Side-chain substitutions in a nanobody against an OCP domain protein

The target is a bacterial OCP N-terminal domain-containing protein.

Target sequence: MTYTQTSDPTIREHVQAWQKLDVDQQLALFWFIYKEMGGSITPAAPGASTVSPEIAEGLFNQVKELSHEQQLQVQRDLINKVDTQISREYGSLGDTTKLLFWYRLSQGMDNGTIIPVPSDYQLPSESKALFGRIQGLGFEQQITLFRDYVSPMGTGAKAGAEI

Starting nanobody, numbered sequentially: QVQLVESGGGLVQAGGSLRLSCAASGFIDDVYAIAWYRQAPGKEREWVAAIIIFMDATKYADSVKGRFTISRDNAKNTVYLQMNSLKPEDTAVYYCYVLSRRKYWGQGTQVTVSA

This is the structural model for those sequences.
């Protein structure tokens, strides 16, 4: 299997720093980066994307049906690699579908379908410093950062395990 | 091997328009972004425009915003760059780029904008 992780040491350092934050700080940082990117992009014309949204939307709908507290716990479980049904489904996704899933979650947080980050939340100093470094990355680096951050989340089926 | 092939370059007067195309010769799995870059003589290659696949969104360099439009026809596996209100400063070789697990570059197409 060939999955080409970036060899860019700056990206690796930022992903590692992000992963060392407390889980709720990691989620808050994700939200702030999402909002930052949304300010600099334009919605694509219909049909511009090659990713089929149905797989990511299916998993999103499972999360959407949960209570806000359960939704937050799902997100924590993905980061902490807790072995749940949703974590196993997530772990089976390709990286682009994982990115699309997190993008859908963030859209849900915007409209309240998914538990939002409180409107008065302020990033702690460590998270704020990392956010500033991420804002300084170029376009390709930011996409690579997101990919490398979301790719290892979730769980897979155990080797040699049953169905 | 998948190859990216650009076309549509040429000579155009300032204020004119060109449409660049980029076709892939085969399937590329797990694409994160598709982009156009350009390189003027004696300068480093610079990013111009992108489609961010997982956000269903586009992004543009400030120097081309409002003048250039990136788009894609999934059925034809082809990406376009519509370039309007061209300026002499837009003169460069334009490269198609696909970011997936691997990085794919086209061989480039020359755009020359005369005063």
């Amino acid at each position: 299997m060939t999955y080409t992780q970036t060899s860019d040491p700056t990206i690796r350092e930022h992903v590692q720093a992000w992963q060392k934050l407390d889980v709720d700080q990691q989620l808050a940082l994700f939200w702030f980066i999402y909002k930052e990117m949304g300010g600099s992009i334009t919605p694509a014309a219909p049909g511009a994307s090659t990713v089929s949204p149905e797989i990511a939307e299916g998993l999103f709908n499972q999360v959407k049906e949960l209570s806000h507290e359960q939704q937050l716990q799902v997100q924590r479980d993905l980061i902490n690699k807790v072995d749940t049904q949703i974590s196993r489904e997530y772990g089976s996704l390709g990286d682009t579908t994982k990115l699309l899933f997190w993008y859908r979650l963030s859209q849900g947080m915007d409209n309240g379908t998914i538990i939002p980050v409180p409107s008065d939340y302020q990033l702690p100093s460590e998270s704020k410093a990392l956010f500033g470094r991420i804002q300084g990355l170029g376009f390709e680096q930011q996409i690579t950062l997101f990919r490398d951050y979301v790719s290892p989340m979730g769980t897979g089926a155990k080797a040699g395990a049953e169905i | 091997q998948v190859q990216l092939v650009e076309s549509g370059g040429g000579l155009v007067q300032a204020g004119g328009s060109l449409r660049l195309s980029c076709a892939a010769s085969g399937f590329i799995d797990d694409v994160y972004a598709i982009a156009w870059y350009r390189q003027a003589p004696g300068k480093e290659r610079e990013w111009v425009a992108a489609i961010i696949i997982f956000m269903d969104a586009t992004k543009y360099a400030d120097s081309v915003k409002g003048r250039f439009t990136i788009s894609r026809d999934n059925a034809k596996n082809t990406v376009y760059l519509q370039m309007n209100s061209l300026k002499p400063e837009d003169t460069a070789v334009y490269y198609c780029y696909v970011l997936s697990r691997r990085k794919y570059w086209g061989q480039g197409t020359q755009v020359t904008v005369s005063a």

All structures and binding outcomes here are computational predictions, and none has been measured.

Problem: The first mutant changes binder Tyr32 to Trp, Ala50 to Val and Ile52 to Arg. Is it predicted to be better, worse or tied?

Solution: Much worse, so the starting nanobody remains the working design. Originally, Tyr32 in CDR1 rests against target Asp95, Thr96, Leu99 and Arg147. In CDR2, Ala50 and Ile52 touch target Phe139, and Ile52 also meets Ile143. The mutant has no reliable modelled pose. Added bulk and a charge on this hydrophobic patch are plausible but unseparated causes.

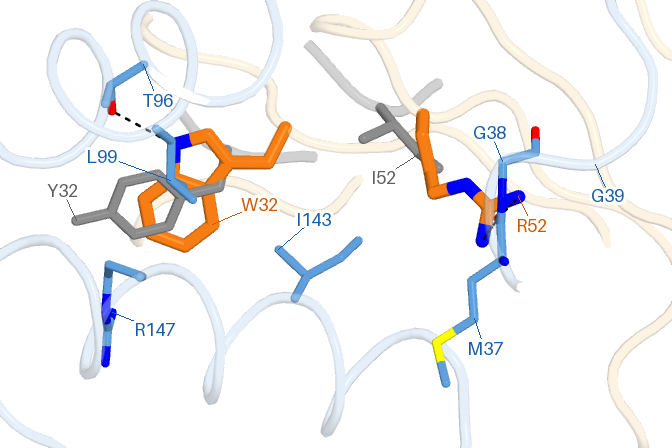
Tyr32 to Trp and Ile52 to Arg near target Thr96, Leu99, Ile143 and Arg147, with old side chains gray, new ones orange and target residues blue. These views use one predicted model apiece and draw its polar contacts as dashes; only those that persist from model to model count as bonds in the text.

Problem: Is predicted binding tighter or looser after binder Tyr32 to Thr and Leu99 to Met?

Solution: Tighter, and both substitutions enter the working design. Thr32 trades the ring's broad contact for a hydrogen bond to target Thr96. In CDR3, flexible Met99 keeps leucine's contact with target Ile143 and also reaches Glu140. Binder Arg101 gains a salt bridge to target Asp95. Either substitution could be responsible.

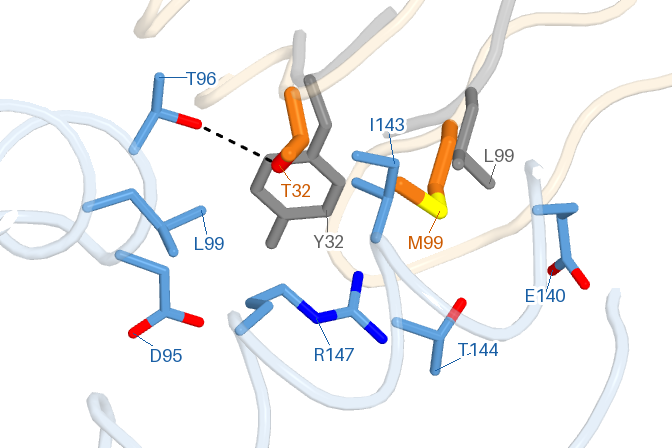
Tyr32 to Thr and Leu99 to Met near target Thr96, Glu140 and Ile143.

Problem: With binder Asp30 to Tyr and Thr32 to Tyr, would the mutant bind more weakly than the working design, or more strongly?

Solution: Probably neither; they are predicted to be roughly equal, and the working design stays. Asp30 in CDR1 hydrogen-bonds to target Asp95 and Thr96, whereas Tyr30 merely touches Gly94. Tyr32 gives up threonine's bond to Thr96 but bonds to Asp95 and spreads over Leu99, Ile143 and Arg147. Gains and losses may cancel.

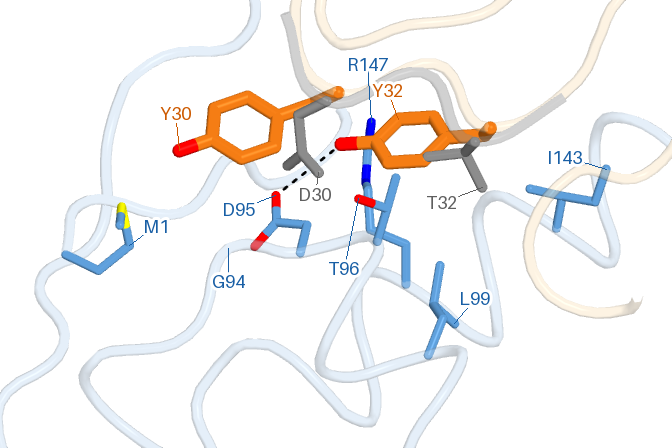
Asp30 to Tyr and Thr32 to Tyr near target Gly94, Asp95, Thr96 and Arg147.

Problem: Would binder Thr32 to Gln be worth keeping for binding?

Solution: Yes, predicted binding improves, and Gln32 is carried forward. Like threonine, it hydrogen-bonds to target Thr96, but it also bonds to Arg147 and lies against it. A longer side chain ending in both a donor and an acceptor seems suited to spanning these residues. Binder Arg101 also gains a salt bridge to target Asp148 and a hydrogen bond to Ser151.

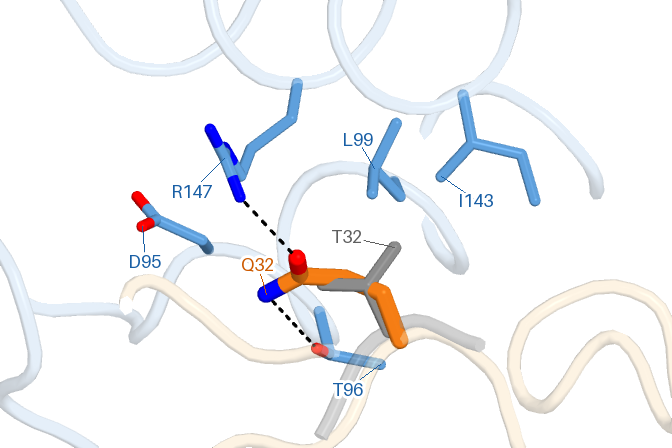
Thr32 to Gln near target Thr96 and Arg147.

Problem: How does the prediction rate binder Ile53 to Val, Phe54 to Trp and Ser100 to Asn: better, worse or a tie?

Solution: Better, and all three join the working design. In CDR2, Trp54 retains phenylalanine's contacts with target Leu99, Leu100 and Ile143 and adds Tyr103 and Phe146. Val53 only grazes target Ser49 and Thr96, where isoleucine sat snugly, and Asn100 in CDR3 loses serine's backbone hydrogen bond to target Arg147. Fuller filling of a hydrophobic pocket by tryptophan is the likeliest explanation, though it is not tested alone.

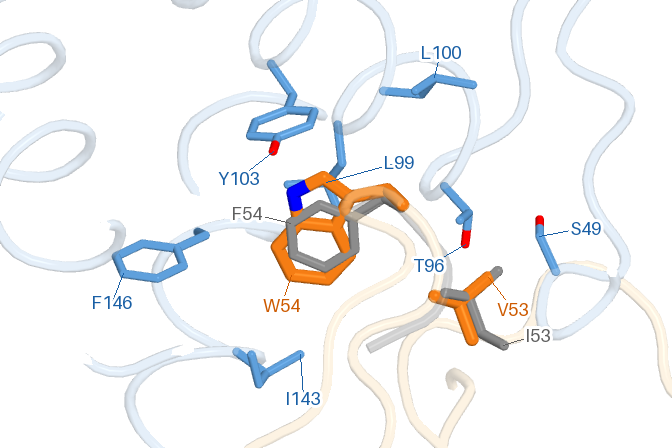
Phe54 to Trp and Ile53 to Val near target Ser49, Leu100, Tyr103 and Phe146.

Problem: Do binder Ile28 to Gln, Thr58 to Ile and Arg101 to His tighten or loosen the modelled binding?

Solution: They loosen it greatly and are dropped. Position 28 in CDR1 has no lasting target contact either way. Ile58 in CDR2 keeps the backbone pairing with target Thr42 but lacks threonine's side-chain bond. His101 bonds through its backbone to target Thr6, giving up arginine's salt bridges to Asp95 and Asp148. Losing that long, positive side chain may matter most, although binder Asp30 also loses bonds to target Thr96.

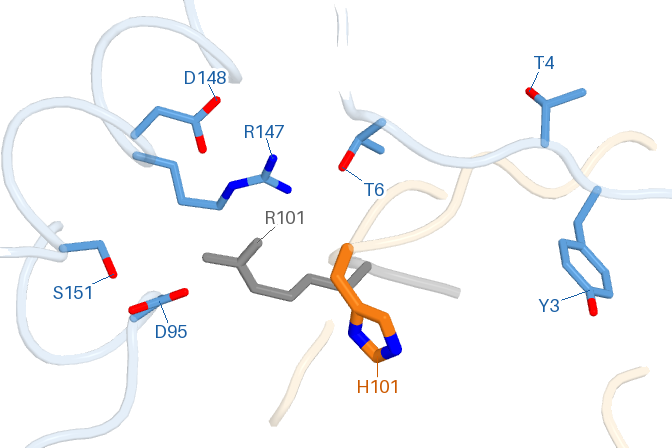
Arg101 to His near target Thr6, Asp95, Asp148 and Ser151.

Problem: Should binder Asp56 to Glu bind more weakly or more strongly?

Solution: Most likely neither; the prediction is about level, so Asp56 stays. Both versions of this CDR2 residue pair with target Ala44 backbone to backbone, which need not depend on side-chain length. Glutamate's added contact with target Ser49 brings no evident benefit.

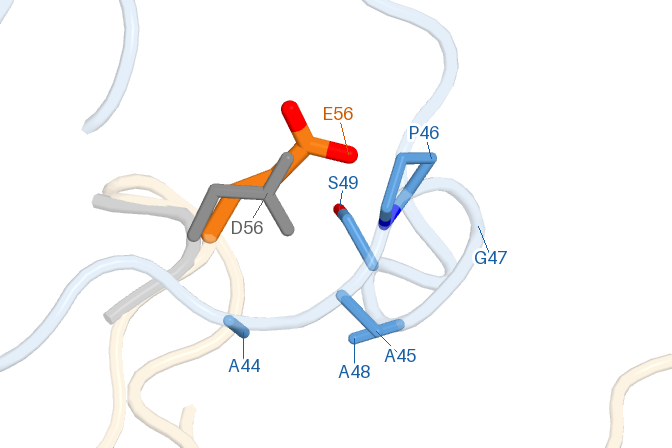
Asp56 to Glu beside the target loop from Ala44 to Ser49.

Problem: If binder Asp30 to Lys, Ile34 to Leu and Tyr97 to Glu were adopted, would they be worth keeping?

Solution: No, predicted binding declines sharply. Of aspartate's bonds to target Asp95 and Thr96, Lys30 keeps only the one from its own backbone to Thr96. Position 34 makes no sustained contact before or after. In CDR3, Tyr97 hydrogen-bonds to target Glu140, while Glu97 sets a negative charge beside it. Both lost bonds and repulsion could contribute.

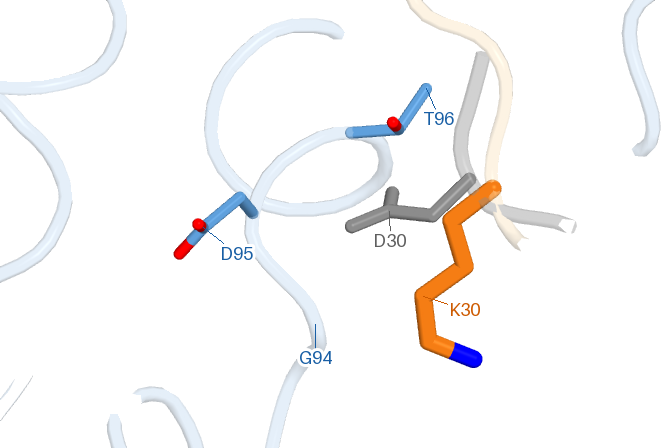
Asp30 to Lys near target Gly94, Asp95 and Thr96.

Problem: Take binder Asp30 to Tyr alone. Is the computed result better, worse or a tie?

Solution: Far worse, so Asp30 stays. Tyr30 retains only its backbone bond to target Thr96, and binder Gln32 loses its bond to that residue too. Aspartate's side-chain hydrogen bonds apparently outweigh the like charge of target Asp95. The earlier tie involving Tyr30 came in another background, where Tyr32 may have compensated.

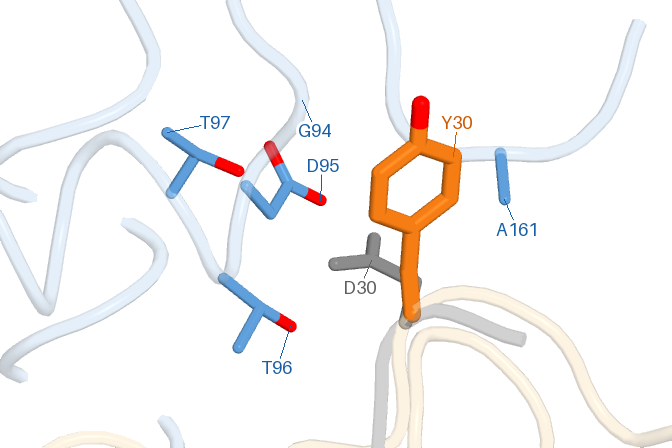
Asp30 to Tyr near target Gly94, Asp95 and Thr96.

Problem: Is binding expected to be tighter or looser after binder Thr58 to Leu, Arg101 to Asn and Lys103 to Glu?

Solution: Much looser, and none is kept. No dependable pose emerges, so only the old contacts offer clues. Thr58 bonds to target Thr42, Arg101 forms salt bridges with target Asp95 and Asp148, and Lys103 in CDR3 forms one with target Glu140. Removing one positive charge and reversing another plausibly spoils the match to this acidic surface.

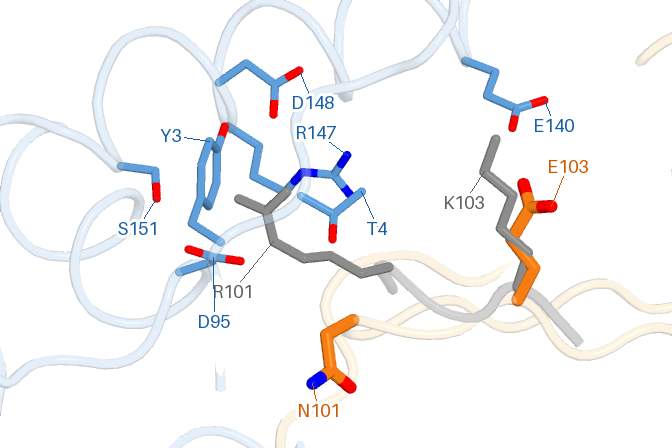
Arg101 to Asn and Lys103 to Glu, laid onto the working design's pose, near target Asp95, Glu140 and Asp148.

Problem: Would binder Ile28 to Asp with Ala57 to Asn bind more weakly than the working design, or more strongly?

Solution: More weakly, the model suggests, so neither is adopted. Ala57 in CDR2 nestles against target Ile41, whereas the larger, polar Asn57 only brushes Met37. Position 28 still has no stable contact, yet binder Asp30 loses hydrogen bonds to target Thr96, as in the other mutant replacing Ile28. An indirect effect on CDR1 is possible but unproven.

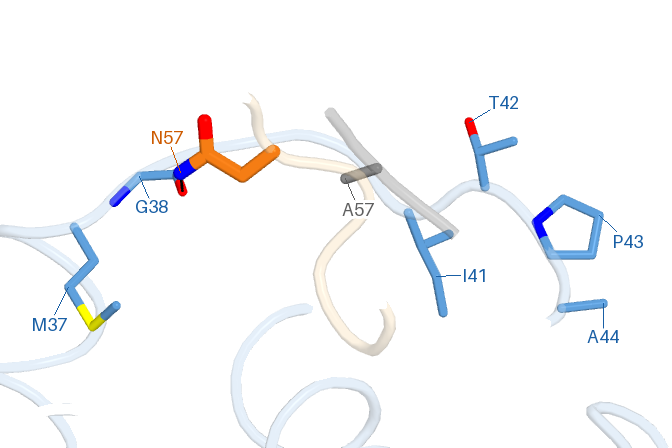
Ala57 to Asn near target Met37 and Ile41.

Problem: Is binder Thr58 to Leu, by itself, worth keeping?

Solution: Not especially; predicted binding hardly changes, and Thr58 stays. Leucine loses the side-chain bond to target Thr42 but preserves the backbone pairing and the contact with Ala44. This suggests that the earlier steep decline involving Leu58 owed more to the substitutions at binder positions 101 and 103.

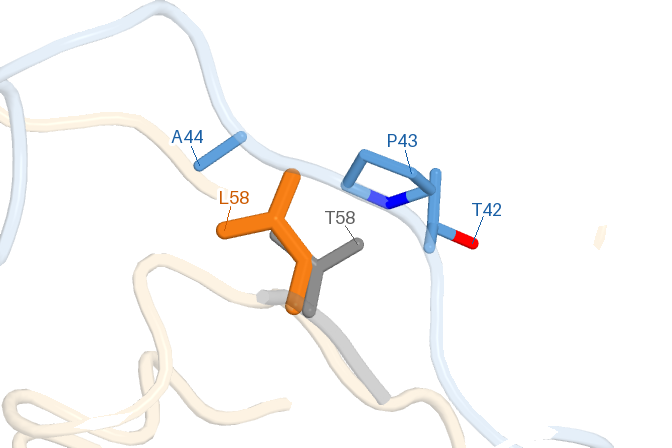
Thr58 to Leu near target Thr42, Pro43 and Ala44.

Problem: Which label does the prediction give binder Thr58 to Asn: better, worse or tie?

Solution: Tie, leaving the working design unchanged. Asparagine also keeps the backbone pairing with target Thr42 and the contact with Ala44, without threonine's side-chain bond. With polar and hydrophobic replacements faring alike, the main chain appears to do the work here.

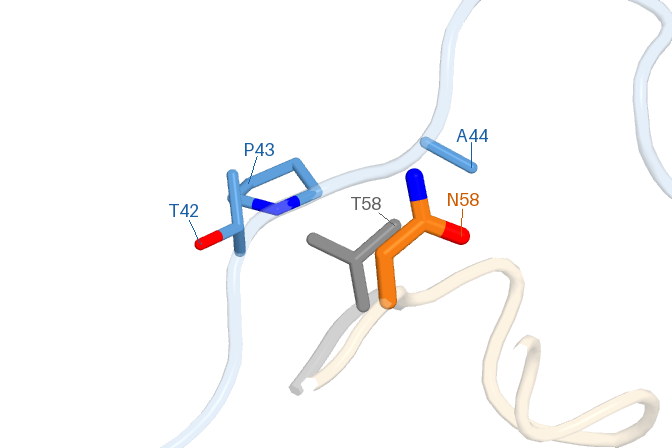
Thr58 to Asn near target Thr42, Pro43 and Ala44.

Problem: Tighter or looser predicted binding after binder Val31 to Pro?

Solution: Neither, really, so Val31 remains. Both residues make a backbone hydrogen bond from CDR1 to target Thr96. Proline has no backbone NH to donate, so the bond presumably uses its carbonyl, and the loop seems to accommodate the ring.

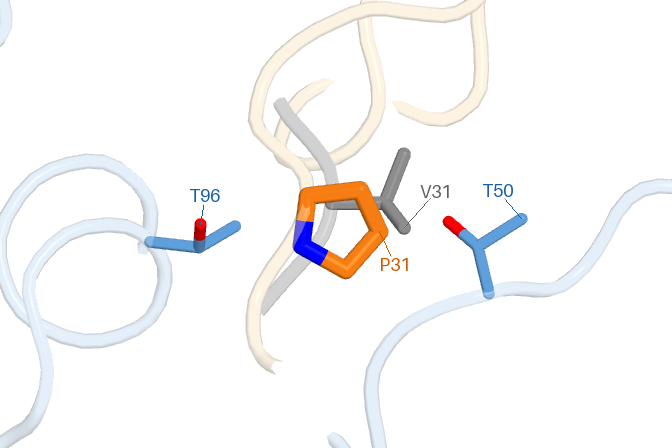
Val31 to Pro near target Thr50 and Thr96.

Problem: With binder Asp30 to Asn, Gln32 to Tyr and Val53 to Ala, would binding be weaker or stronger?

Solution: Weaker, by prediction, and the working design stands. Asn30 resembles aspartate in shape yet keeps only its backbone bond to target Thr96. Tyr32 exchanges glutamine's bonds to target Thr96 and Arg147 for one to Asp95, and binder Arg101 loses its salt bridge to Asp95. Ala53 gains a backbone bond to target Ser49. The disrupted polar network is a likely cause, though no substitution is isolated.

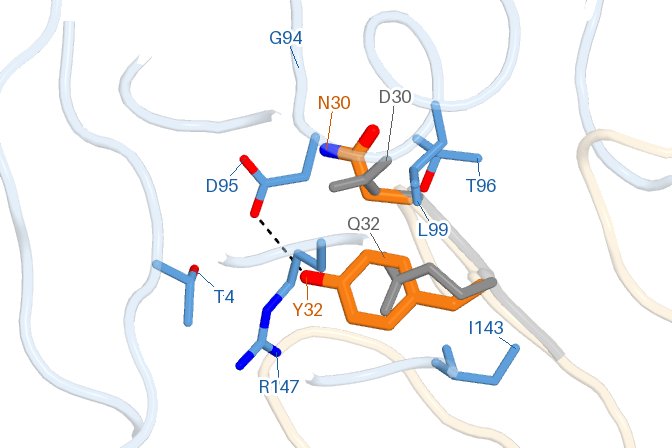
Gln32 to Tyr and Asp30 to Asn near target Asp95, Thr96 and Arg147.

The best design overall carries Tyr32 to Gln, Ile53 to Val, Phe54 to Trp, Leu99 to Met and Ser100 to Asn. It has a confidently modelled interface and is predicted to bind far better than the starting nanobody.

Final sequence: QVQLVESGGGLVQAGGSLRLSCAASGFIDDVQAIAWYRQAPGKEREWVAAIIVWMDATKYADSVKGRFTISRDNAKNTVYLQMNSLKPEDTAVYYCYVMNRRKYWGQGTQVTVSA

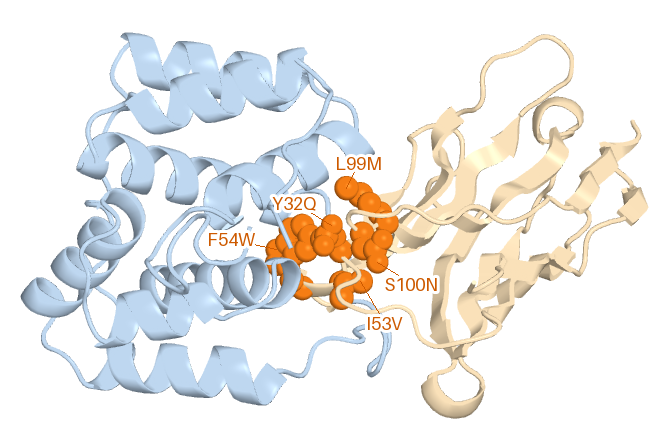
The final complex, with the target pale blue, the binder pale orange and side chains that differ from the start as orange spheres.

What does this target want from a binder? Around target Asp95, Thr96 and Arg147, the predictions favor precise hydrogen bonding from binder Asp30 and Gln32, both supported by single substitutions. With less direct evidence, they favor a large aromatic at binder position 54 for the pocket around target Leu100, Tyr103 and Phe146, and nonpolar Ala50, Ile52 and Met99 over target Phe139 and Ile143.

They also favor binder Arg101 facing target Asp95 and Asp148, and binder Tyr97 and Lys103 facing target Glu140. Binder positions 31, 56 and 58 bond largely through the backbone and tolerate the substitutions tested there singly. The predictions argue against replacing Asp30 and, judging from combined substitutions, against stripping positive charge from CDR3, placing acids beside target Glu140, or crowding target Phe139 and Ile41 with larger or polar side chains.